The starting design is a 74-residue minibinder that lays two helices, joined by a loop, against ADP-ribose 1''-phosphate phosphatase from Penicillium. All structures and outcomes described here are computed, and none comes from an experiment.

Target sequence: MQAPTFRPVSVQVAEPNPHHPTPTWITELPGNLFDAPEGSALIHACNTQGSWGGGIARAFKERYPAAYQVYRSHCLQFLRARKPHEISDMYTHVNSASILPLGTALIIPPQPADSRRSQKKHWIICLFTSAGYGRRVDRPEQIINHTYAALRDLREKLTDLRLDGTEPSPTALFSCQFNSGLFGVPWPDTRRVLDHSGLHVTVIYPPGDDEETA

Starting design: MTEEEKEAIREKRRANYAALQKLEADMREGNEEDVAGMGEGERAESKAEDEEFMSVLSEYVNKIYEYQMEKVDE

Modelled complex:
């Protein structure tokens, strides 16, 4: 196993500053996530059923309907791509993670229709942390486990995209306080996972007083 | 392959199929929950999207059923 041990993984890979031996990979700022700079990636947690119907996911669907269709097609195609023998002959217990893309990340390039509408190019990154939504959201410990896996998968995919060199890649990573809305995981629990991801992420949270003045 | 080995494979396939059927049923039950804050048009769109996903899942569950009916040694 080769460890990329002394270089943090980000879309704009920042070399650790040797004069600051405890690098802060995570910055938290108040604001509107959708105002992130041109070329940034916006990270949120997603179910695997292909639905952005509630919470911040609804805002993503309203602002990025073409990216939503990519996410939805991914969920449907993942299920269609599973060969019958892979499940029927599975030695271990069959569960939702056996047939759904739980614990993975999907990187969606800026979609032309969305970019024209918003006049910005944003990448959309889906972390698949719960199989379902509403009353079928997974338990918090399962969500946390899938979050670890999805962030590892994201780091690997971003590394591959950067090393390819022939394709564009996100310039910076931004996220909401994912998992803390309808998935119901307290933010500090997810923040601890994010701290260990090796990613440099700017987390945007709503302004104080919970005003809807954005 | 012995008959004992063939039967063990059949039992595993039946168990995996049953687990998959339970997952399908659980997802259908969860999809019937109303989504708070949705308007009538949004609820109808959400239900249609859920129904499409469930159709794909049901089609896959059916493929597993058909696969388990095939001969074990083939």
């Amino acid at each position: 196993m080769q460890a990329p041990t002394f270089r943090p993984v980000s879309v704009q890979v920042a070399e650790p500053n040797p004069h600051h031996p405890t690098p802060t990979w995570i910055t938290e700022l108040p604001g509107n996530l959708f105002d992130a700079p041109e070329g940034s990636a916006l990270i949120h947690a997603c179910n695997t059923q292909g639905s952005w119907g509630g919470g911040i996911a609804r805002a993503f669907k309203e602002r990025y309907p073409a990216a939503y269709q990519v996410y939805r097609s991914h969920c449907l195609q993942f299920l269609r791509a599973r060969k019958p023998h892979e499940i029927s002959d599975m030695y271990t217990h069959v569960n939702s993670a056996s047939i759904l893309p739980l614990g993975t990340a999907l990187i969606i390039p800026p979609q032309p229709a969305d970019s024209r509408r918003s006049q910005k190019k944003h990448w959309i990154i889906c972390l698949f942390t719960s199989a379902g939504y509403g009353r079928r959201v997974d338990r918090p410990e399962q969500i946390i486990n899938h979050t670890y896996a999805a962030l590892r998968d994201l780091r690997e995919k971003l590394t591959d995209l950067r090393l390819d060199g022939t394709e564009p890649s996100p310039t910076a990573l931004f996220s909401c306080q994912f998992n803390s809305g309808l998935f119901g995981v307290p933010w500090p629990d997810t923040r601890r996972v994010l701290d260990h991801s090796g990613l440099h992420v700017t987390v945007i949270y709503p302004p104080g007083d919970d005003e809807e003045t954005a | 392959m012995t008959e004992e080995e063939k039967e063990a494979i059949r039992e595993k396939r039946r168990a995996n199929y049953a687990a998959l059927q339970k997952l399908e049923a659980d997802m259908r039950e969860g999809n019937e929950e109303d989504v708070a804050g949705m308007g009538e048009g949004e609820r109808a769109e959400s239900k249609a999207e859920d129904e499409e996903f469930m159709s794909v899942l049901s089609e896959y569950v059916n493929k597993i059923y058909e696969y388990q009916m095939e001969k074990v040694d083939e």

The binder's first helix lies mainly along target loops, with Asn16, Leu20 and Leu23 against the target's Val94, Ile99 and Ser96, respectively. On the second helix, Phe53, Val56, Leu57 and Tyr60 gather around the target's Leu79, while a run of glutamates pairs with the target's Arg58, Lys61 and Arg72. Each design below is compared with its parent sequence, the best obtained up to that point.

## Design 1: M27D

M27D, in the first helix, is predicted to impair binding severely. Met27 rests against the target's Gln49 and Arg136, whereas the aspartate variant cannot be placed on the target with confidence. A short, charged side chain is probably a poor replacement for flexible nonpolar packing, even near an arginine.

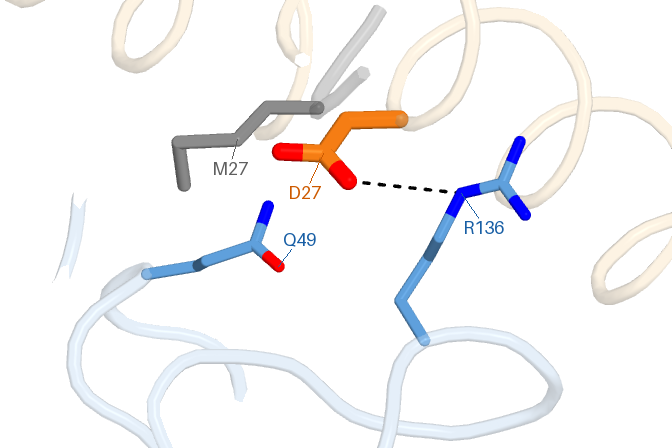
M27D beside Gln49 and Arg136, with the old side chain in gray, the new one in orange and target residues in blue. These views use one predicted model apiece and draw its polar contacts as dashes; the text goes by what most predictions agree on, which may be fewer bonds.

## Design 2: L20Y

With L20Y, computed binding goes down sharply. Leu20, on the first helix, touches the target's Ile99. Tyrosine keeps that contact, reaches Val94 and hydrogen-bonds to Ser98, while the binder's Tyr67 loses the target's Ser88. These contacts do not readily explain so large a decline.

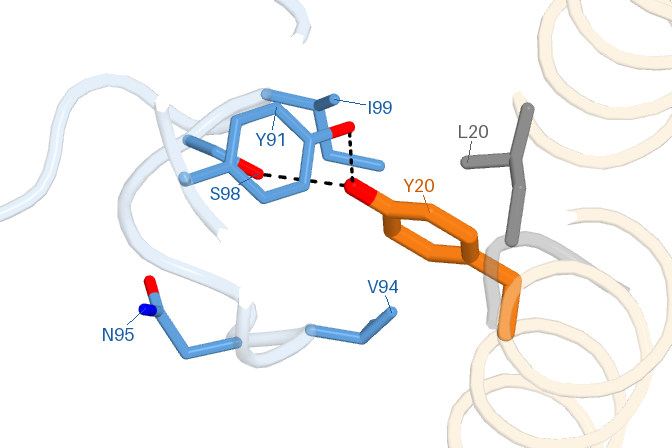
L20Y among target residues including Val94, Ser98 and Ile99.

## Design 3: F53Q

The F53Q variant is expected to be a much weaker binder. Phe53 extends from the second helix onto the target's Gln49, Leu76 and Leu79, and with glutamine no reliable binding arrangement emerges. A polar amide presumably covers the leucines poorly.

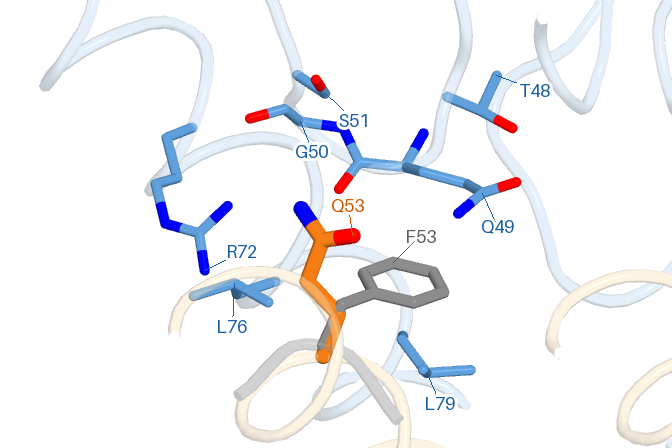
F53Q laid onto the parent's pose, near target Gln49, Leu76 and Leu79.

## Design 4: D50V

D50V, in the second helix, is predicted to improve binding. Asp50 hydrogen-bonds to the target's Tyr133, whereas valine sits against Gln49. The binder's Met27, Glu49 and Phe53 gain contacts with the target's Ala131, Ser51 and Cys75, respectively, although Asn31 loses its bond to target Gln49 and Val56 leaves target Arg80. Valine may spare the cost of partly burying a charge. D50V is carried forward in the parent sequence, whose contacts now differ somewhat from those at the start.

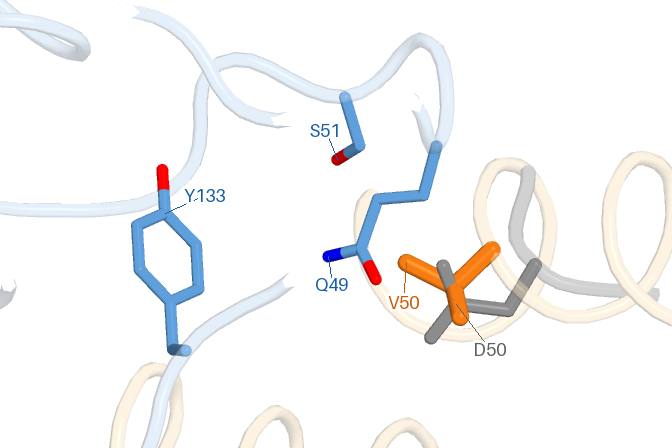
D50V with target Gln49, Ser51 and Tyr133.

## Design 5: M38S

M38S, in the connecting loop, is computed to be unfavorable. Met38 lies on the target's Gly53, but serine finds no lasting contact. The binder shifts, gaining interactions around target Ile87 to Asp89 while its Met27 loses Ala131 and Val137. Serine is probably too short to reach the glycine.

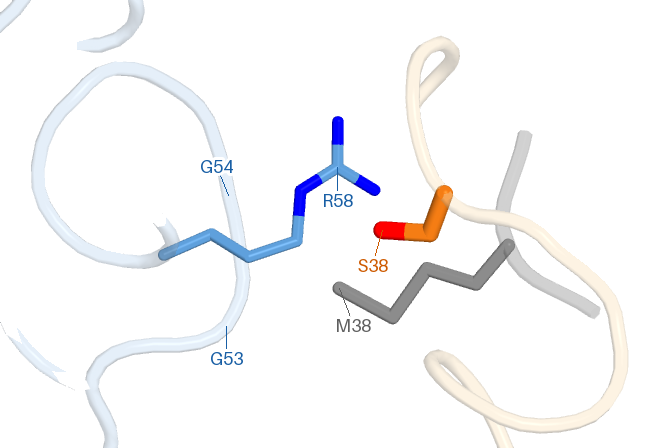
M38S near target Gly53, Gly54 and Arg58.

## Design 6: Y17R

Y17R is expected to hurt greatly. Tyr17, on the first helix, has no persistent contact with the target, yet the arginine variant yields no dependable complex. The interface contacts offer no explanation, though the tyrosine may support the binder's own fold.

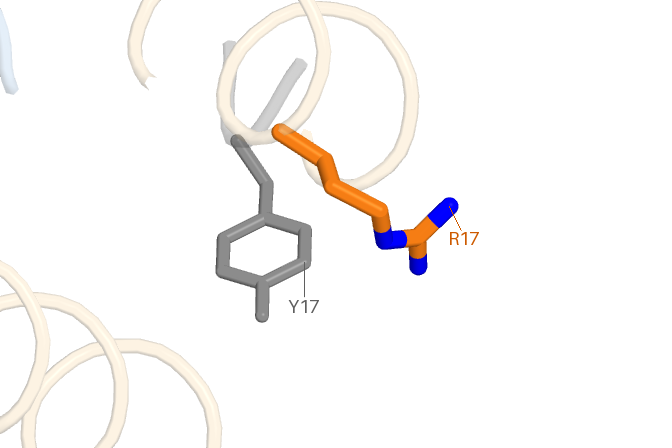
Y17R laid onto the parent's pose, with no target residue close enough to draw.

## Design 7: N31S

N31S leaves computed binding about unchanged. Asn31, late in the first helix, only grazes the target's Gln49, and serine forms a hydrogen bond to it. That gain may be offset as the binder's Glu45 and Glu49 lose their links to target Lys61 and Ser51, respectively. The parent sequence keeps asparagine.

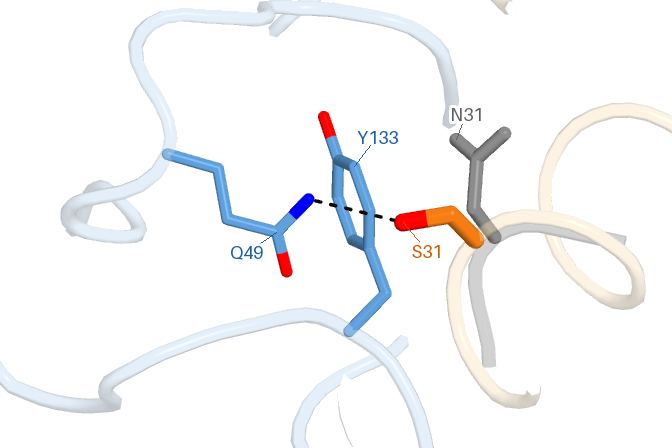
N31S with target Gln49 and Tyr133.

## Design 8: N16I

N16I is computed to be highly unfavorable. In the parent sequence, Asn16 nestles against the target's His93 and Val94 and hydrogen-bonds to the Val94 backbone. The isoleucine side chain cannot form that bond, which may be why the variant has no convincing placement.

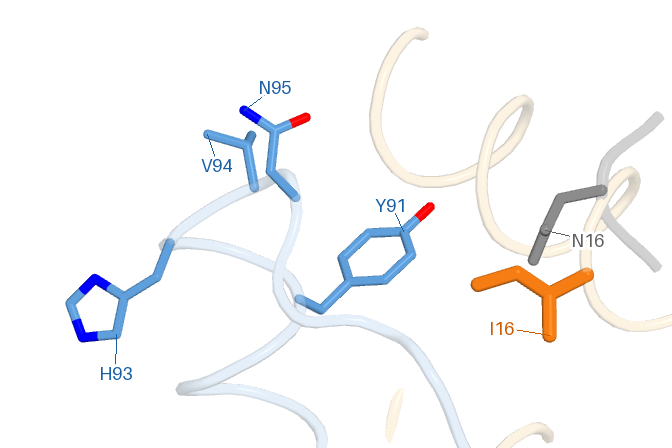
N16I beside target Tyr91, His93, Val94 and Asn95.

## Design 9: F53W

Computed binding falls steeply with F53W. Phe53 now fits among the target's Thr48, Gln49, Cys75, Leu76 and Leu79, of which tryptophan retains only Gln49 and Leu76. The binder moves, and its Leu23 and Met27 lose packing as well, suggesting that the larger ring does not fit the site.

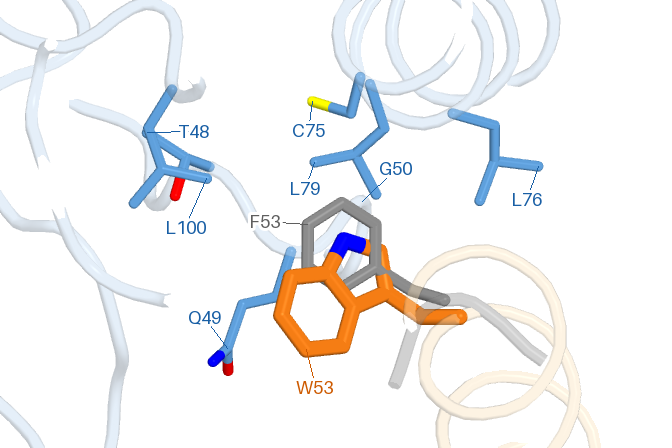
F53W among target residues including Gln49, Cys75, Leu76 and Leu79.

## Design 10: L20Q

L20Q is predicted to impair binding greatly. Leu20 rests on the target's Asn95 in the current parent sequence, whereas glutamine merely brushes Val94 and Asn95. The binder's Met27 also loses target Ala131. Together with L20Y, this suggests a preference for a nonpolar side chain of moderate size.

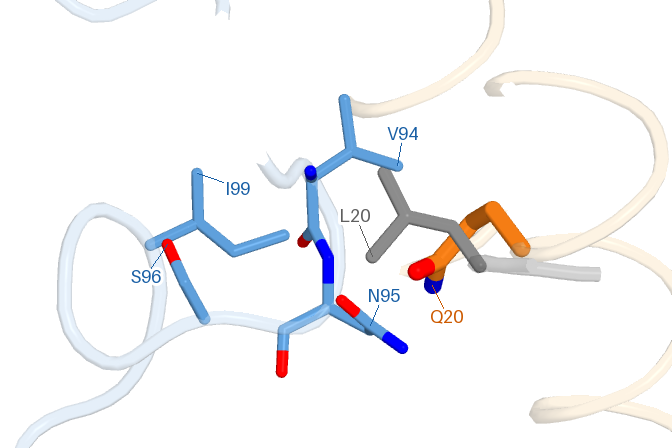
L20Q near target Val94, Asn95, Ser96 and Ile99.

## Design 11: M38Q

The M38Q variant is expected to be a weaker binder. Methionine's contact with the target's Gly53 gives way to a glancing one with Tyr133, and the binder's Met27 again loses target Ala131 and Val137. Since glutamine is nearly as long as methionine, nonpolar character seems to matter here as well as reach.

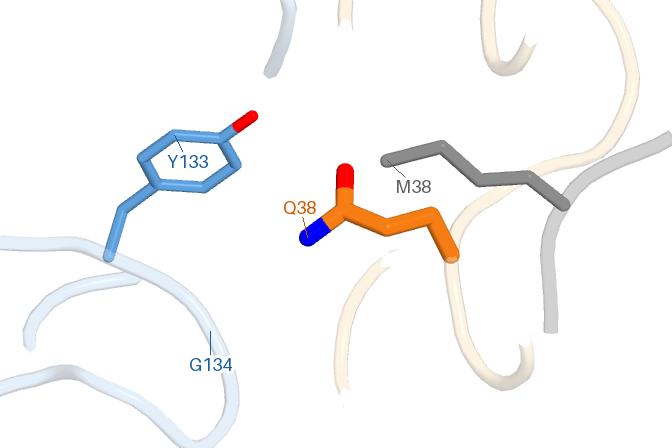
M38Q near target Tyr133 and Gly134, with the parent laid onto the new pose.

## Design 12: M27F

M27F is expected to hurt. Met27 contacts the target's Ala131 and Val137, while phenylalanine keeps Ala131 and exchanges Val137 for Gln49 and Leu100. New polar contacts form nearby, but the binder's Met38 comes off target Gly53. A rigid ring may adapt to these loops less well than methionine does.

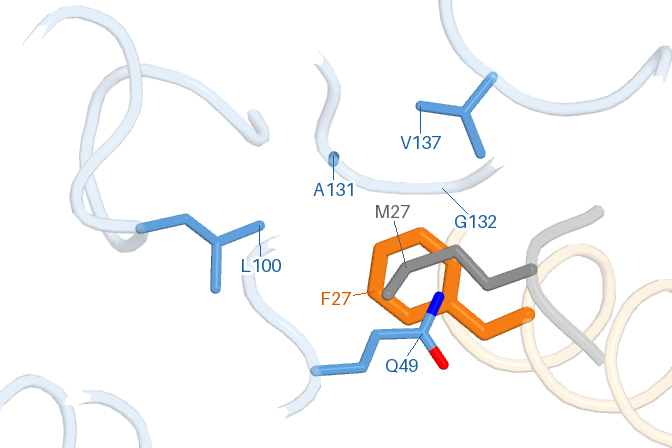
M27F among target residues including Gln49, Leu100, Ala131 and Val137.

## Design 13: L23Y

With L23Y, computed binding drops far below that of the parent sequence. Leu23 lies against the target's Ser96, whereas tyrosine touches Val94 and hydrogen-bonds to Gln49. The binder is displaced and its Met27 loses target Ala131 and Val137, so the added bulk probably unseats the first helix.

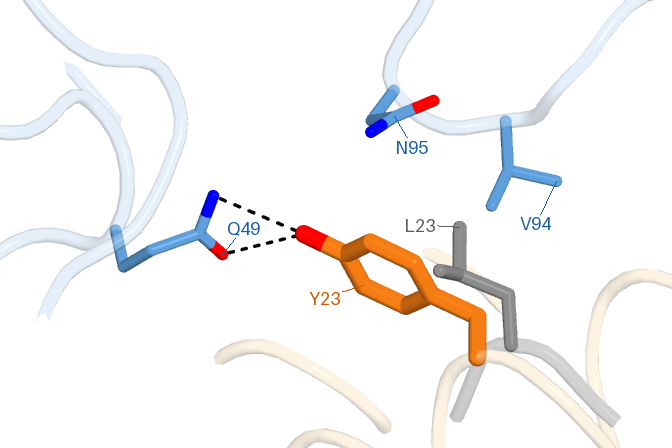
L23Y near target Gln49, Val94 and Asn95, with the parent laid onto the new pose.

## Design 14: D26E

D26E, in the first helix, is computed to be unfavorable. Asp26 leans on the target's Arg136, while the longer glutamate only skims Arg136 and Val137. Contacts elsewhere are both gained and lost, leaving the cause uncertain, but preserving the charge appears insufficient.

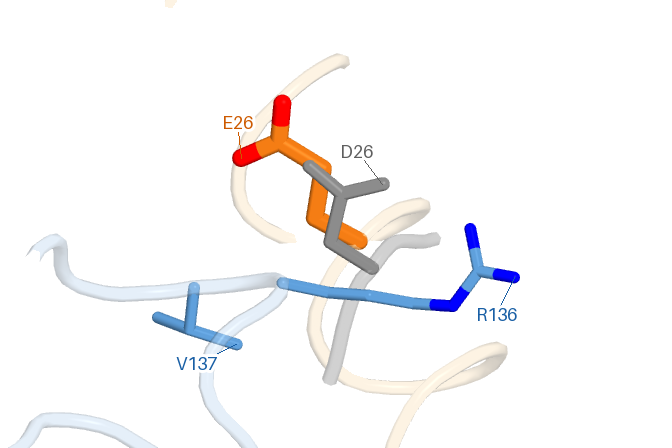
D26E beside target Arg136 and Val137.

## Design 15: F53V

F53V is predicted to impair binding severely. Phenylalanine spans the target surface from Thr48 and Gln49 to Cys75, Leu76 and Leu79, and with valine no trustworthy complex is obtained. Valine is nonpolar but probably too small, which alongside glutamine and tryptophan points to a need for both hydrophobicity and a particular size.

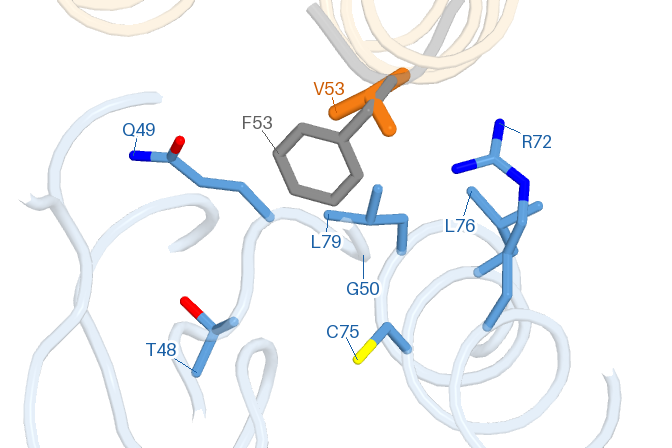
F53V among target residues including Thr48, Gln49, Cys75, Leu76 and Leu79.

## Design 16: N16Y

The N16Y variant is expected to be a far weaker binder. Tyrosine lies against the target's Tyr91 and Val94, giving up asparagine's His93 contact and its bond to the Val94 backbone. The binder's Leu23, Met27 and Phe53 also lose contacts. As with isoleucine, a more hydrophobic side chain seems unable to replace the small amide.

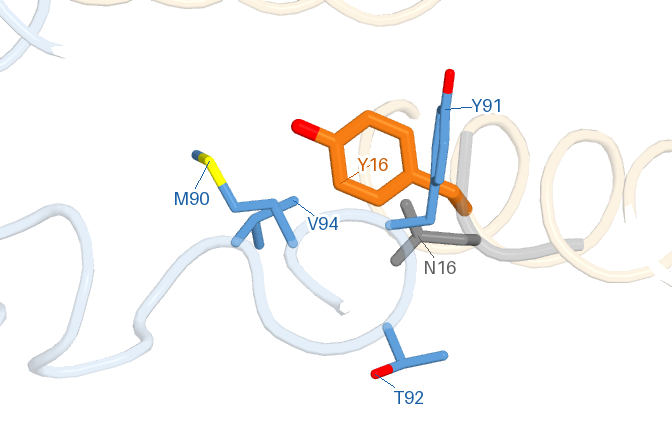
N16Y near target Tyr91 and Val94, with the parent laid onto the new pose.

## Design 17: E49Y

E49Y, in the second helix, is computed to be strongly unfavorable. Glu49 forms a salt bridge with the target's Lys61, hydrogen-bonds to Ser51 and Tyr68, and contacts Arg72. Tyrosine stays on Arg72 and reaches Gly50 and Leu76, but the other links disappear and the binder shifts. This polar site probably depends on the carboxylate.

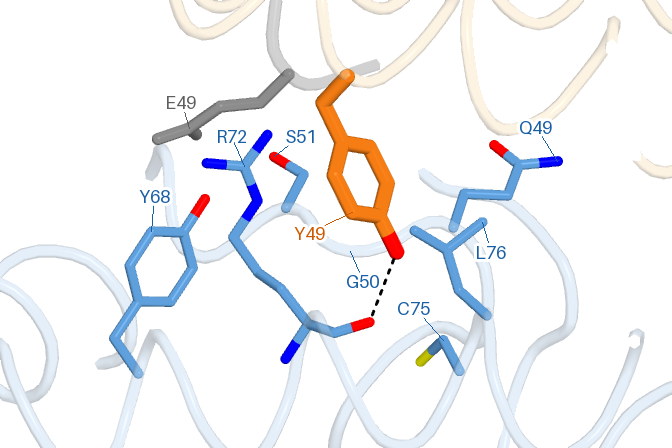
E49Y among target residues including Ser51, Tyr68, Arg72 and Leu76.

## Design 18: D34M

With D34M, at the end of the first helix, computed binding goes up. Asp34 touches the target's Gly53 and Tyr133 and hydrogen-bonds to the Gly54 backbone, and methionine keeps the packing without that bond. The binder's Asn31 regains target Gln49, and Glu52 and Val56 engage target Arg80, although Glu49 loses target Ser51. An uncharged, flexible side chain may better suit the glycine and the aromatic ring. The substitution is retained.

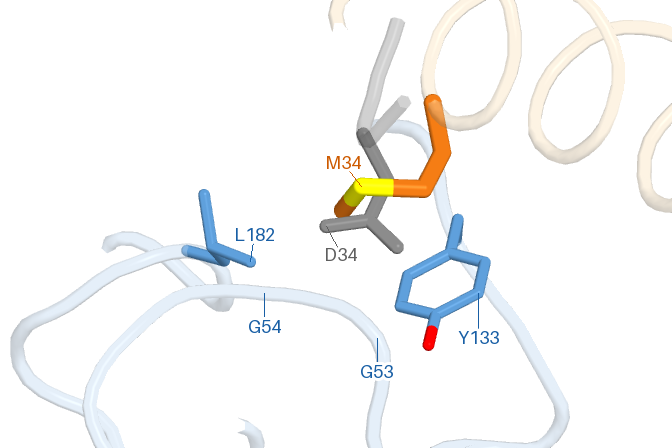
D34M with target Gly53, Gly54, Tyr133 and Leu182.

## The resulting design and the target's preferences

The best design overall combines D50V and D34M. It is predicted to bind far better than the starting design, and its interface is modelled with confidence.

Final sequence: MTEEEKEAIREKRRANYAALQKLEADMREGNEEMVAGMGEGERAESKAEVEEFMSVLSEYVNKIYEYQMEKVDE

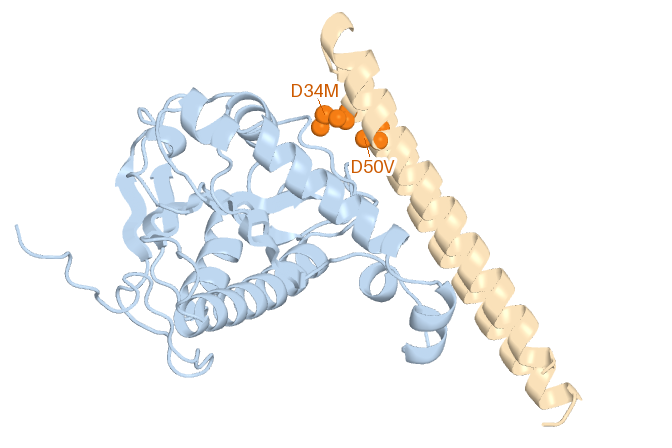
The final complex, with the target in pale blue, the binder in pale orange and the substituted side chains Met34 and Val50 as orange spheres.

The predictions favor a closely fitted nonpolar center. Phenylalanine at binder position 53 suits the patch around the target's Cys75, Leu76 and Leu79 much better than the smaller, larger or polar alternatives tried. Leucine is preferred at positions 20 and 23, and methionine at 27 and 38. Near the target's Tyr133, methionine at binder position 34 and valine at 50 are each favored over aspartate. The binder's Val56, Leu57, Tyr60, Ile64 and Tyr67 extend the modelled interface, though their individual importance is untested.

The predictions also favor keeping polar residues that have well-matched partners: Asn16 at the target's Val94 backbone, Asp26 against its Arg136, and Glu49 at its Lys61 and Tyr68. Position 31 accepts asparagine or serine, and Tyr17 is best kept despite lacking a stable target contact. The changes to avoid, on these predictions, are making the nonpolar packing positions polar and introducing larger aromatic rings, whose new local contacts come with losses elsewhere along the interface.